Scientist: The target is a DUF2190 family protein from Roseomonas, and the binder is a nanobody. These are the two chains, each numbered sequentially from its first residue, with no antibody numbering scheme.
Target sequence: MQNFVQVGEQLRFTAPRDLASGEGVIVGAYFLVSTTAVKSGQQGIGRRVGVVRQPKATGALTEMQKVYWDDTNKVVTGTATGNRLIGASTKAQASADATVEVCLSGQPV
Starting nanobody: QVQLQESGGGLVQAGGSLRLSCAVSGIEIKNYNMYWYRQAPGKQRELVAIIYTSGHTDYADSAKGRFTISRDNTKNTVYLQMDNLKPEDTAVYYCNARRGIDQYWGQGTQVTVSS

Co-folded model of the target and the binder:
Amino acid sequence: MQNFVQVGEQLRFTAPRDLASGEGVIVGAYFLVSTTAVKSGQQGIGRRVGVVRQPKATGALTEMQKVYWDDTNKVVTGTATGNRLIGASTKAQASADATVEVCLSGQPV
Amino acid sequence: QVQLQESGGGLVQAGGSLRLSCAVSGIEIKNYNMYWYRQAPGKQRELVAIIYTSGHTDYADSAKGRFTISRDNTKNTVYLQMDNLKPEDTAVYYCNARRGIDQYWGQGTQVTVSS
Repeated sequence: MQNFVQVGEQLRFTAPRDLASGEGVIVGAYFLVSTTAVKSGQQGIGRRVGVVRQPKATGALTEMQKVYWDDTNKVVTGTATGNRLIGASTKAQASADATVEVCLSGQPV
Repeated sequence: QVQLQESGGGLVQAGGSLRLSCAVSGIEIKNYNMYWYRQAPGKQRELVAIIYTSGHTDYADSAKGRFTISRDNTKNTVYLQMDNLKPEDTAVYYCNARRGIDQYWGQGTQVTVSS
């Protein structure tokens, strides 16, 4: 395929803020998980798809429940209002669990 | 090295108050979500409160209305104000910091509430 560039599971991006490794970020139309620490304005590599562990807001989640990114608090939540759909939790999670495993949809958010 | 050091625990009568502190070195807490957890003897560690980088807060049901988490980014310190303490609040309280894959825990401070 002569117009193939790359698989696209990870994308190069310009960091909109300082990011730690594994930190979730909205970049234009995508939610990405930075694979490295990167300074604001520098090029990073972000994972668009796959199962990632991310910080979670309070609130119980059921197995394969839709989850959303709260870009204000930088956490995954089960609350749709004001937040961006990023995929589904792969496991049920108790309300007070600190993290969630998210299967990223990889679609524009 | 990153260190989280809790202090302010102790023995207090039911209905009393305590203020816990978590002094942090080696990271800037302004970039971290900060947590208080507690663990009573024979029980699993449970969340008490969260303060996000935005300054928003969240609380476990057992803490709502009685506990207040706050942070002072200039002193690199997180606080937990605990009011109207009850015997069931007796536990070791732990400070925790999270960002991306980074996670750090303190050693804990004992809080004992007598009836």
Where does the nanobody sit?

Colleague: On a patch made of target strands around Gly22-Glu23, Pro55 and Lys74-Val75, plus the loops beside them. From the binder's CDR2, Tyr52 packs against target Asn73 and Val75, Ser54 and His56 hydrogen-bond to Asn73, and Asp58 does the same with Thr58. From CDR3, Arg99 forms a salt bridge with target Glu23 and hydrogen-bonds to the backbone of Asp18, while Ile101 pairs backbone to backbone with Ser21. Framework Leu47 rests on Ala96.

Scientist: How solid is all this?

Colleague: It is computed, not measured: a structure prediction model supplies the poses, and its score for the interface is what every effect I report rests on.

Scientist: The starting design is the baseline, then. The first mutant pairs Y35L in CDR1 with R99K in CDR3. The binder's Tyr35 only grazes target Pro55, while Arg99 holds Glu23 and Asp18 and packs on Ala20. Could Y35L and R99K cost the binder some of its grip on the target?

Colleague: Yes, the predicted grip loosens badly, and the baseline stays. The model no longer settles on a placement, so new contacts can't be read. Lysine keeps arginine's positive charge but has fewer groups for hydrogen bonding, which may matter here. The pair doesn't show which substitution does the harm.

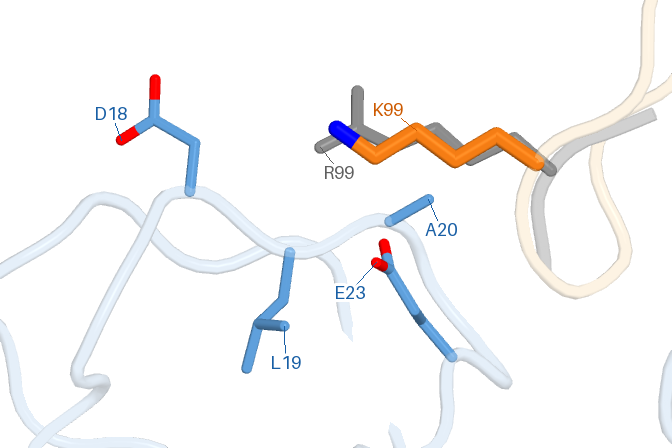
R99K beside target residues Asp18, Leu19, Ala20 and Glu23, with the old side chain in gray, the new one in orange and the target in blue. Throughout, dashed lines are the polar contacts of just the one model drawn; the discussion ignores those that don't recur across predictions.

Scientist: Next, Y35T, R99K and G100Y together. The binder's Gly100 lies in CDR3, lightly touching target Ser21, Gly22 and Glu23. Does binding to the target get worse or better with this variant?

Colleague: Much worse, most likely, so the baseline is unchanged. Again there is no trustworthy pose. R99K and the loss of Tyr35 are common to both mutants, so they are natural suspects, but G100Y can't be judged from this.

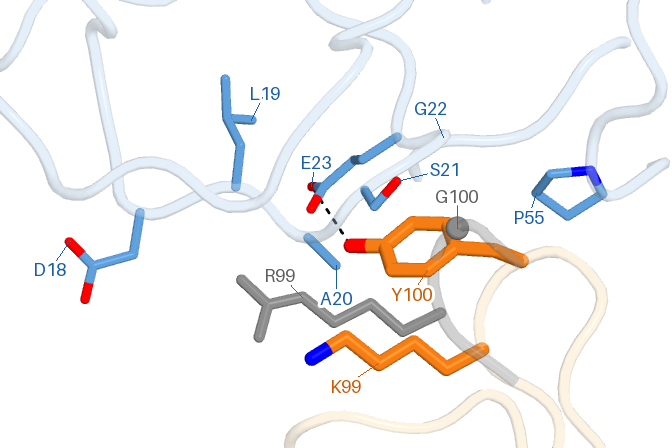
G100Y and R99K near target residues Asp18 to Glu23 and Pro55.

Scientist: What's the verdict on H56R, D58N and I101L? The binder's His56 bonds to and packs on target Asn73, Asp58 does likewise with Thr58, and Ile101 pairs with Ser21.

Colleague: Unfavourable, with weaker predicted binding; the baseline holds. Arg56 merely brushes target Asp70 and Asn73, and Ser54 loses its packing on Thr72. Asn58 keeps its hydrogen bond to Thr58 but not the packing. Leu101 keeps the backbone pairing and reaches Gly22 too. The lost contacts at Asn73 probably contribute, though three substitutions share the result.

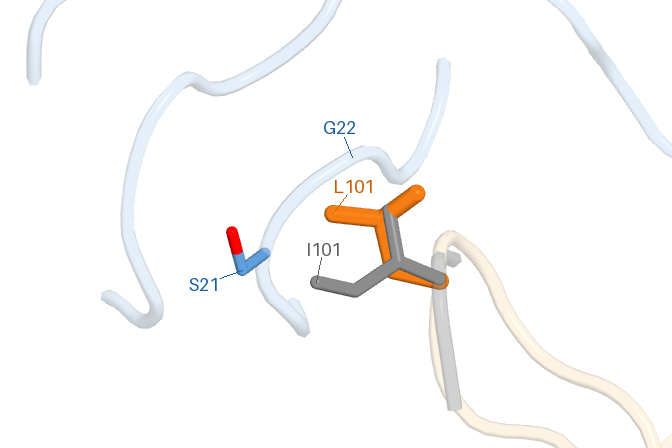
I101L beside target residues Ser21 and Gly22.

Scientist: Now G100P alone, at the glycine that skims target Ser21, Gly22 and Glu23. Could it cost the binder some of its grip?

Colleague: Yes, a great deal of it, by prediction, and the baseline remains. No reliable pose comes out. Proline is bulkier and stiffer than glycine, so this tight stretch of CDR3 may not accommodate it.

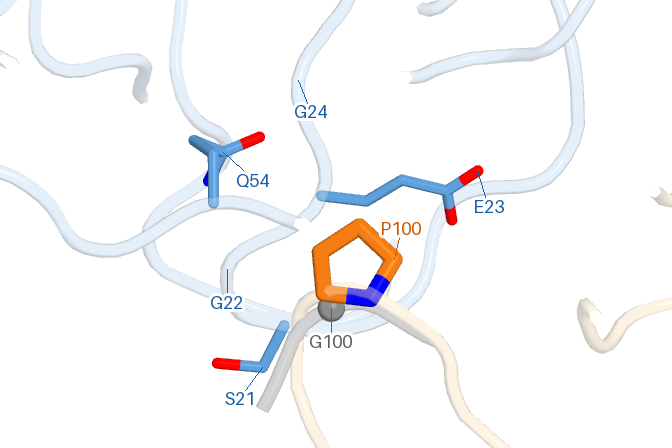
G100P laid onto the earlier design's pose, near target residues Ser21, Gly22, Glu23, Gly24 and Gln54.

Scientist: I101L by itself, then, where isoleucine packs on target Ser21 and pairs with its backbone. Is predicted binding worse or better?

Colleague: Most likely neither, so the baseline isn't replaced. Leu101 makes the same contacts. The two side chains are equally greasy and the same size, and the hydrogen bonding here belongs to the backbone, which fits a neutral result.

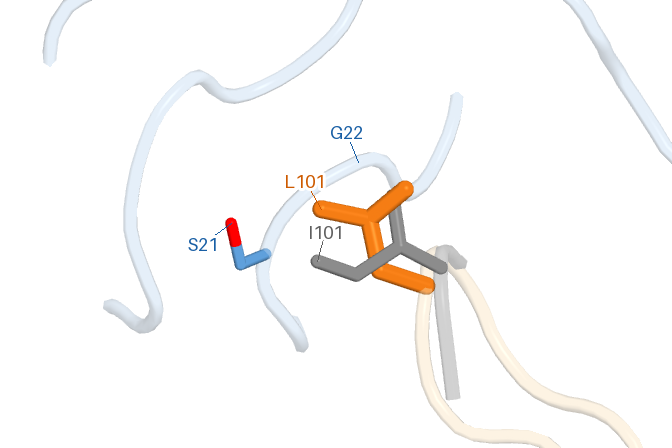
I101L on its own, beside target residues Ser21 and Gly22.

Scientist: What about N33L with Y35E, both in CDR1? The binder's Asn33 lightly touches target Asn73, Lys74 and Val75, and Tyr35 grazes Pro55. What's the verdict?

Colleague: Unfavourable: the model expects weaker binding, and the baseline stands. Leu33 only skims Pro55 and Val75, and Glu35 has no lasting contact with the target. The binder's Arg98 gains a hydrogen bond to the backbone of target Ala98, which doesn't compensate. Leucine can't offer polar contacts to Asn73 and Lys74, a possible factor, but the two substitutions aren't separated.

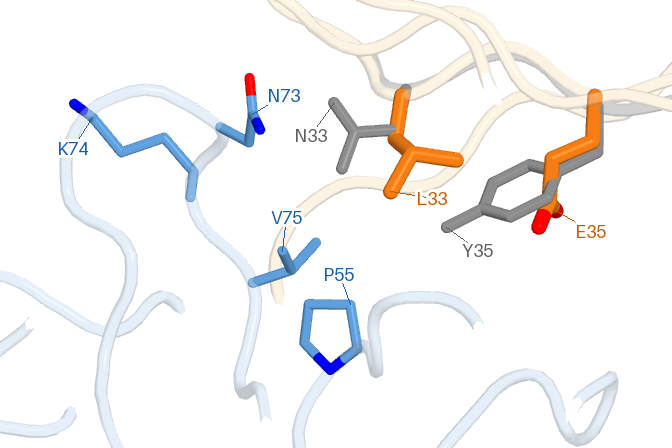
N33L and Y35E near target residues Pro55, Asn73, Lys74 and Val75.

Scientist: H56N with I101L: His56 is the residue bonded to target Asn73, and Ile101 the one paired with Ser21. Could this mutant lose some grip?

Colleague: No, the predicted grip tightens, and both substitutions enter the baseline. Asn56 still bonds to and packs on Asn73, and Leu101 behaves as isoleucine did. Since I101L alone is neutral, H56N probably matters more, alone or in combination. The contacts look the same before and after, so they don't explain the gain.

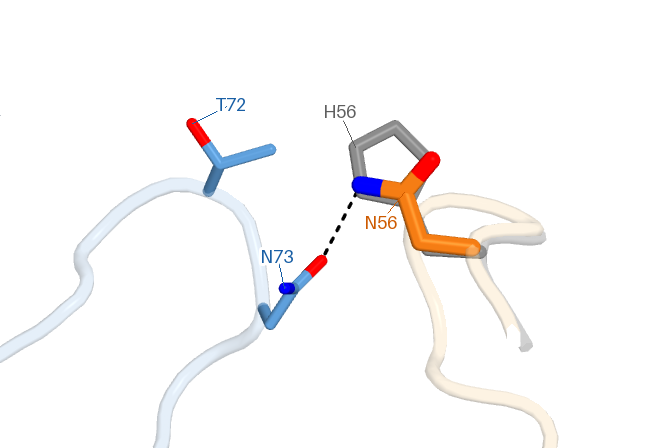
H56N beside target residues Thr72 and Asn73.

Scientist: On that new baseline, R99N replaces the arginine that bridges to target Glu23, bonds to the Asp18 backbone and packs on Ala20. Better or worse?

Colleague: Worse, most likely, so R99N is dropped. Asn99 keeps one hydrogen bond to Glu23 and loses the rest, and the binder's Asn56 stops packing on Asn73. Asparagine is shorter and uncharged, so it can't form a salt bridge with Glu23, the likeliest reason.

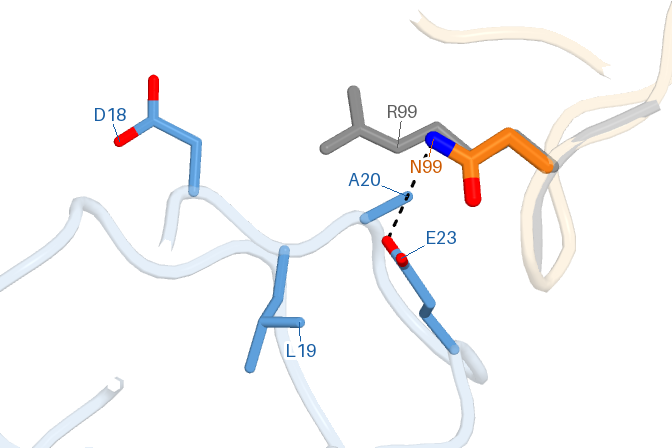
R99N near target residues Asp18, Leu19, Ala20 and Glu23.

Scientist: N33H next, at the CDR1 asparagine that lightly touches target Asn73, Lys74 and Val75. What's the verdict?

Colleague: Favourable: predicted binding improves, and N33H joins the baseline. His33 packs on Pro55, Lys74 and Val75, and its side chain hydrogen-bonds to the backbone of Asn73 and Lys74. Elsewhere, the binder's Asp58 adds a bond to the Thr58 backbone and Leu101 reaches Gly22. Histidine is larger than asparagine and both aromatic and polar, which seems to suit this spot.

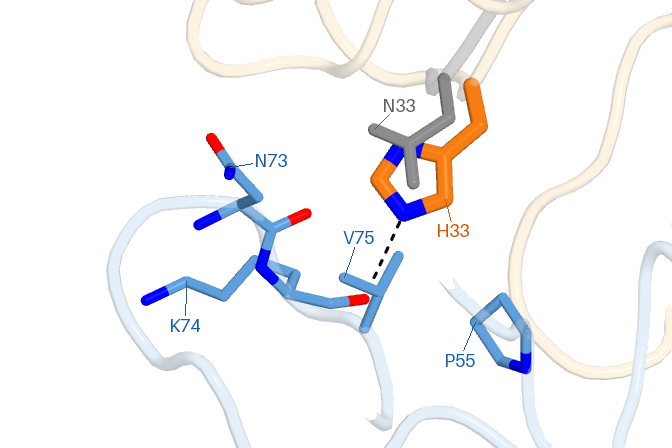
N33H beside target residues Pro55, Asn73, Lys74 and Val75.

Scientist: Then H33F, N56Q and L101I together. His33 has the contacts you just described, Asn56 holds target Asn73, and Leu101 lies on Ser21 and Gly22. Could they cost the binder grip?

Colleague: Yes, the computed grip loosens severely, and the baseline stays put. Phe33 still packs on Pro55, Lys74 and Val75 but has no polar group to bond to the strand's backbone. Gln56 keeps its contacts with Asn73, while Ile101 loses Gly22. The missing bonds at position 33 are a plausible cause, not an isolated one.

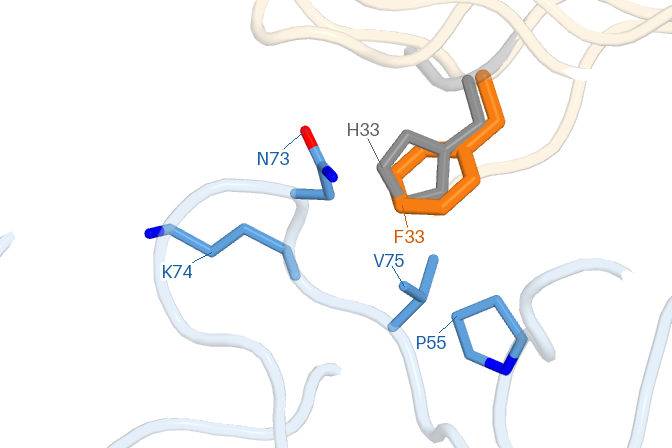
H33F near target residues Pro55, Asn73, Lys74 and Val75.

Scientist: E28T, also in CDR1, where the glutamate has no lasting contact with the target. Does predicted binding move either way?

Colleague: Most likely not, and the baseline is kept. Thr28 doesn't reach the target either, so a neutral result makes sense.

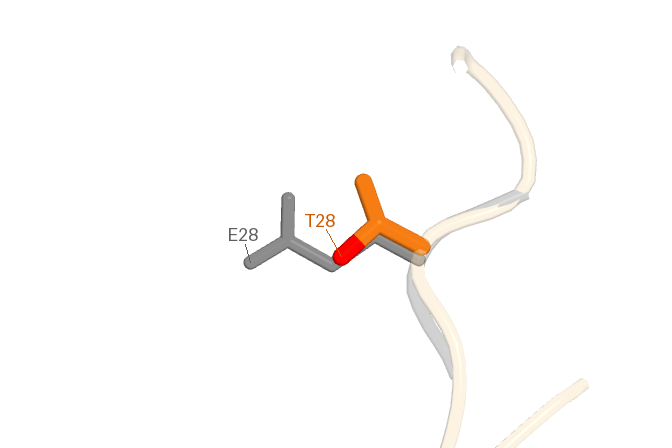
E28T, with no target residue close enough to be drawn.

Scientist: What's the verdict on D58G? The binder's Asp58 packs on target Thr58 and bonds to both its side chain and its backbone.

Colleague: Unfavourable, with weaker binding predicted; Asp58 stays in the baseline. Gly58 hardly meets Thr58, and His33 loses its bond to the Asn73 backbone. Tyr35 now packs on target Ala98 and Ser54 on Asn73, without making up the difference. Glycine has no side chain to bond with, the simplest explanation.

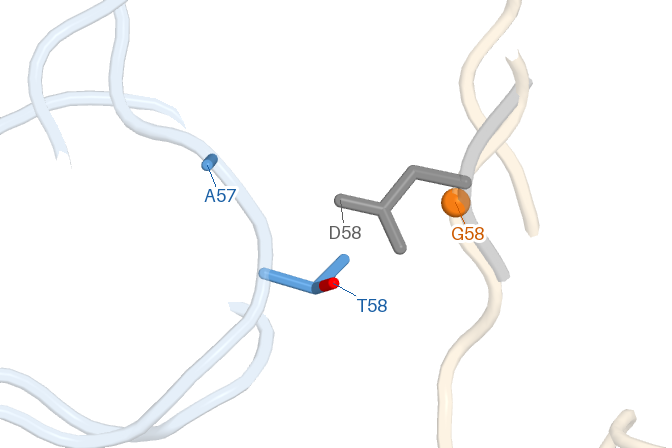
D58G beside target residues Ala57 and Thr58.

Scientist: S54T, at the CDR2 serine that packs on target Thr72 and bonds to Asn73. Could so small a change loosen the grip?

Colleague: Yes, it loosens by prediction, and the baseline keeps Ser54. Thr54 makes the same contacts, while His33 stops packing on target Val75. That hardly explains the drop; threonine's extra bulk may fit less well.

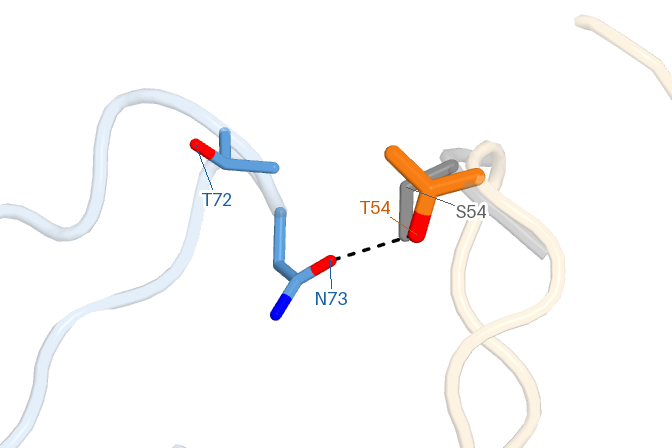
S54T near target residues Thr72 and Asn73.

Scientist: Now I29S, R98G and Q103E. Ile29 and Gln103 have no steady contact with the target, and the binder's Arg98 lightly touches Ala98 and Thr99. Better or worse?

Colleague: Better, most likely, and all three go into the baseline. None of the new residues holds the target. His33 loses Val75, Leu101 loses Gly22, and Arg99 now lies near target Arg17, a like charge. So the contacts don't explain the gain, and nothing shows which substitution brings it.

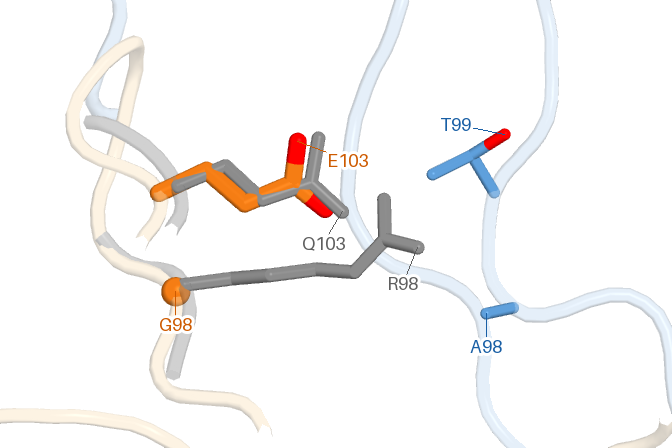
R98G and Q103E, with target residues Ala98 and Thr99.

Scientist: E28T, D58G and G98W on top of that. Glu28 and Gly98 have no steady contact, and Asp58 holds target Thr58. What's the verdict?

Colleague: Strongly unfavourable in the model, so the baseline remains. Trp98 packs on target Gln54, Pro55 and Thr99, and His33, Tyr35 and Leu101 pick up some packing. Yet Gly58 barely touches Thr58, and His33 loses its bond to the Asn73 backbone. D58G alone already weakens the prediction, so it probably contributes; G98W's share is unknown, but its large aromatic surface doesn't rescue the mutant.

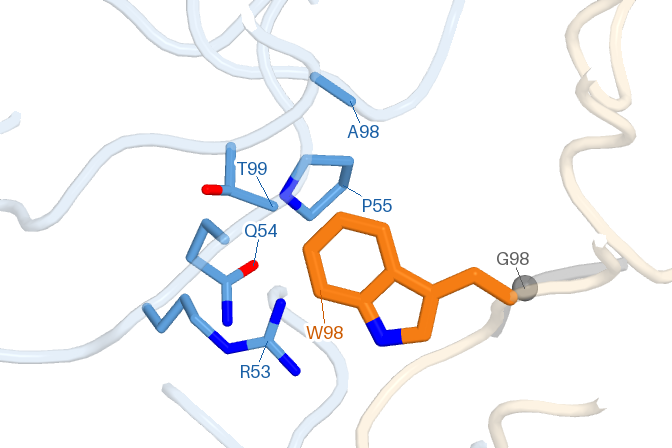
G98W near target residues Arg53, Gln54, Pro55, Ala98 and Thr99.

Scientist: And N56P, at the asparagine that bonds to and packs on target Asn73? Could that cost some grip?

Colleague: Yes, a large part of it, by prediction, and N56P isn't kept. Pro56 just grazes Asn73, though His33 regains Val75. Proline's side chain has no polar group to replace asparagine's hydrogen bond, which likely hurts.

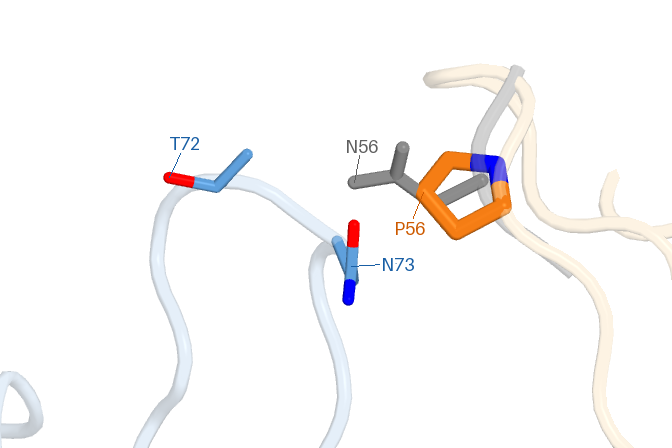
N56P beside target residues Thr72 and Asn73.

Scientist: Which design comes out best overall?

Colleague: The one with N33H, H56N, I101L, I29S, R98G and Q103E, predicted to bind far better than the starting design. Whether it really binds is unknown.
Best design: QVQLQESGGGLVQAGGSLRLSCAVSGIESKNYHMYWYRQAPGKQRELVAIIYTSGNTDYADSAKGRFTISRDNTKNTVYLQMDNLKPEDTAVYYCNAGRGLDEYWGQGTQVTVSS

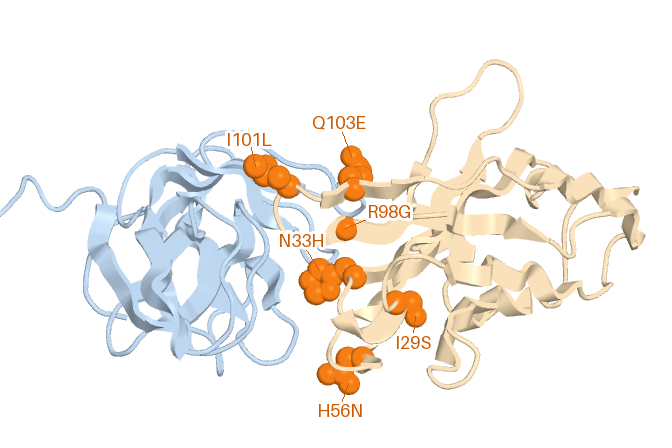
The whole final complex, target in pale blue and binder in pale orange, with side chains that differ from the start as orange spheres.

Scientist: So what does this target want from a binder?

Colleague: The predictions favor a polar CDR2 along target Thr72-Asn73 and Thr58. Position 56 does best with asparagine; proline is poor there, and arginine and glutamine appear only in weaker combinations. Position 54 favors serine over threonine, and position 58 wants aspartate rather than glycine.

In CDR3, keep arginine at 99 to meet Glu23 and the Asp18 backbone. Asparagine is weaker, and lysine appears only in failing combinations. Keep glycine at 100, avoiding proline. Position 101 takes leucine or isoleucine, since its backbone does the pairing with Ser21.

In CDR1, position 33 favors histidine, which packs and hydrogen-bonds along Pro55 to Val75; leucine and phenylalanine look doubtful, though neither is tried alone. Tyr35 is best left in place, with the same caveat. Leu47 and Tyr52 also carry contacts, but no mutant tests them.

Away from the main contacts, position 28 seems indifferent, and the gain from I29S, R98G and Q103E can't be divided among them. More contact isn't automatically better, either: the mutant with Trp98 gains packing and is still predicted to bind much worse.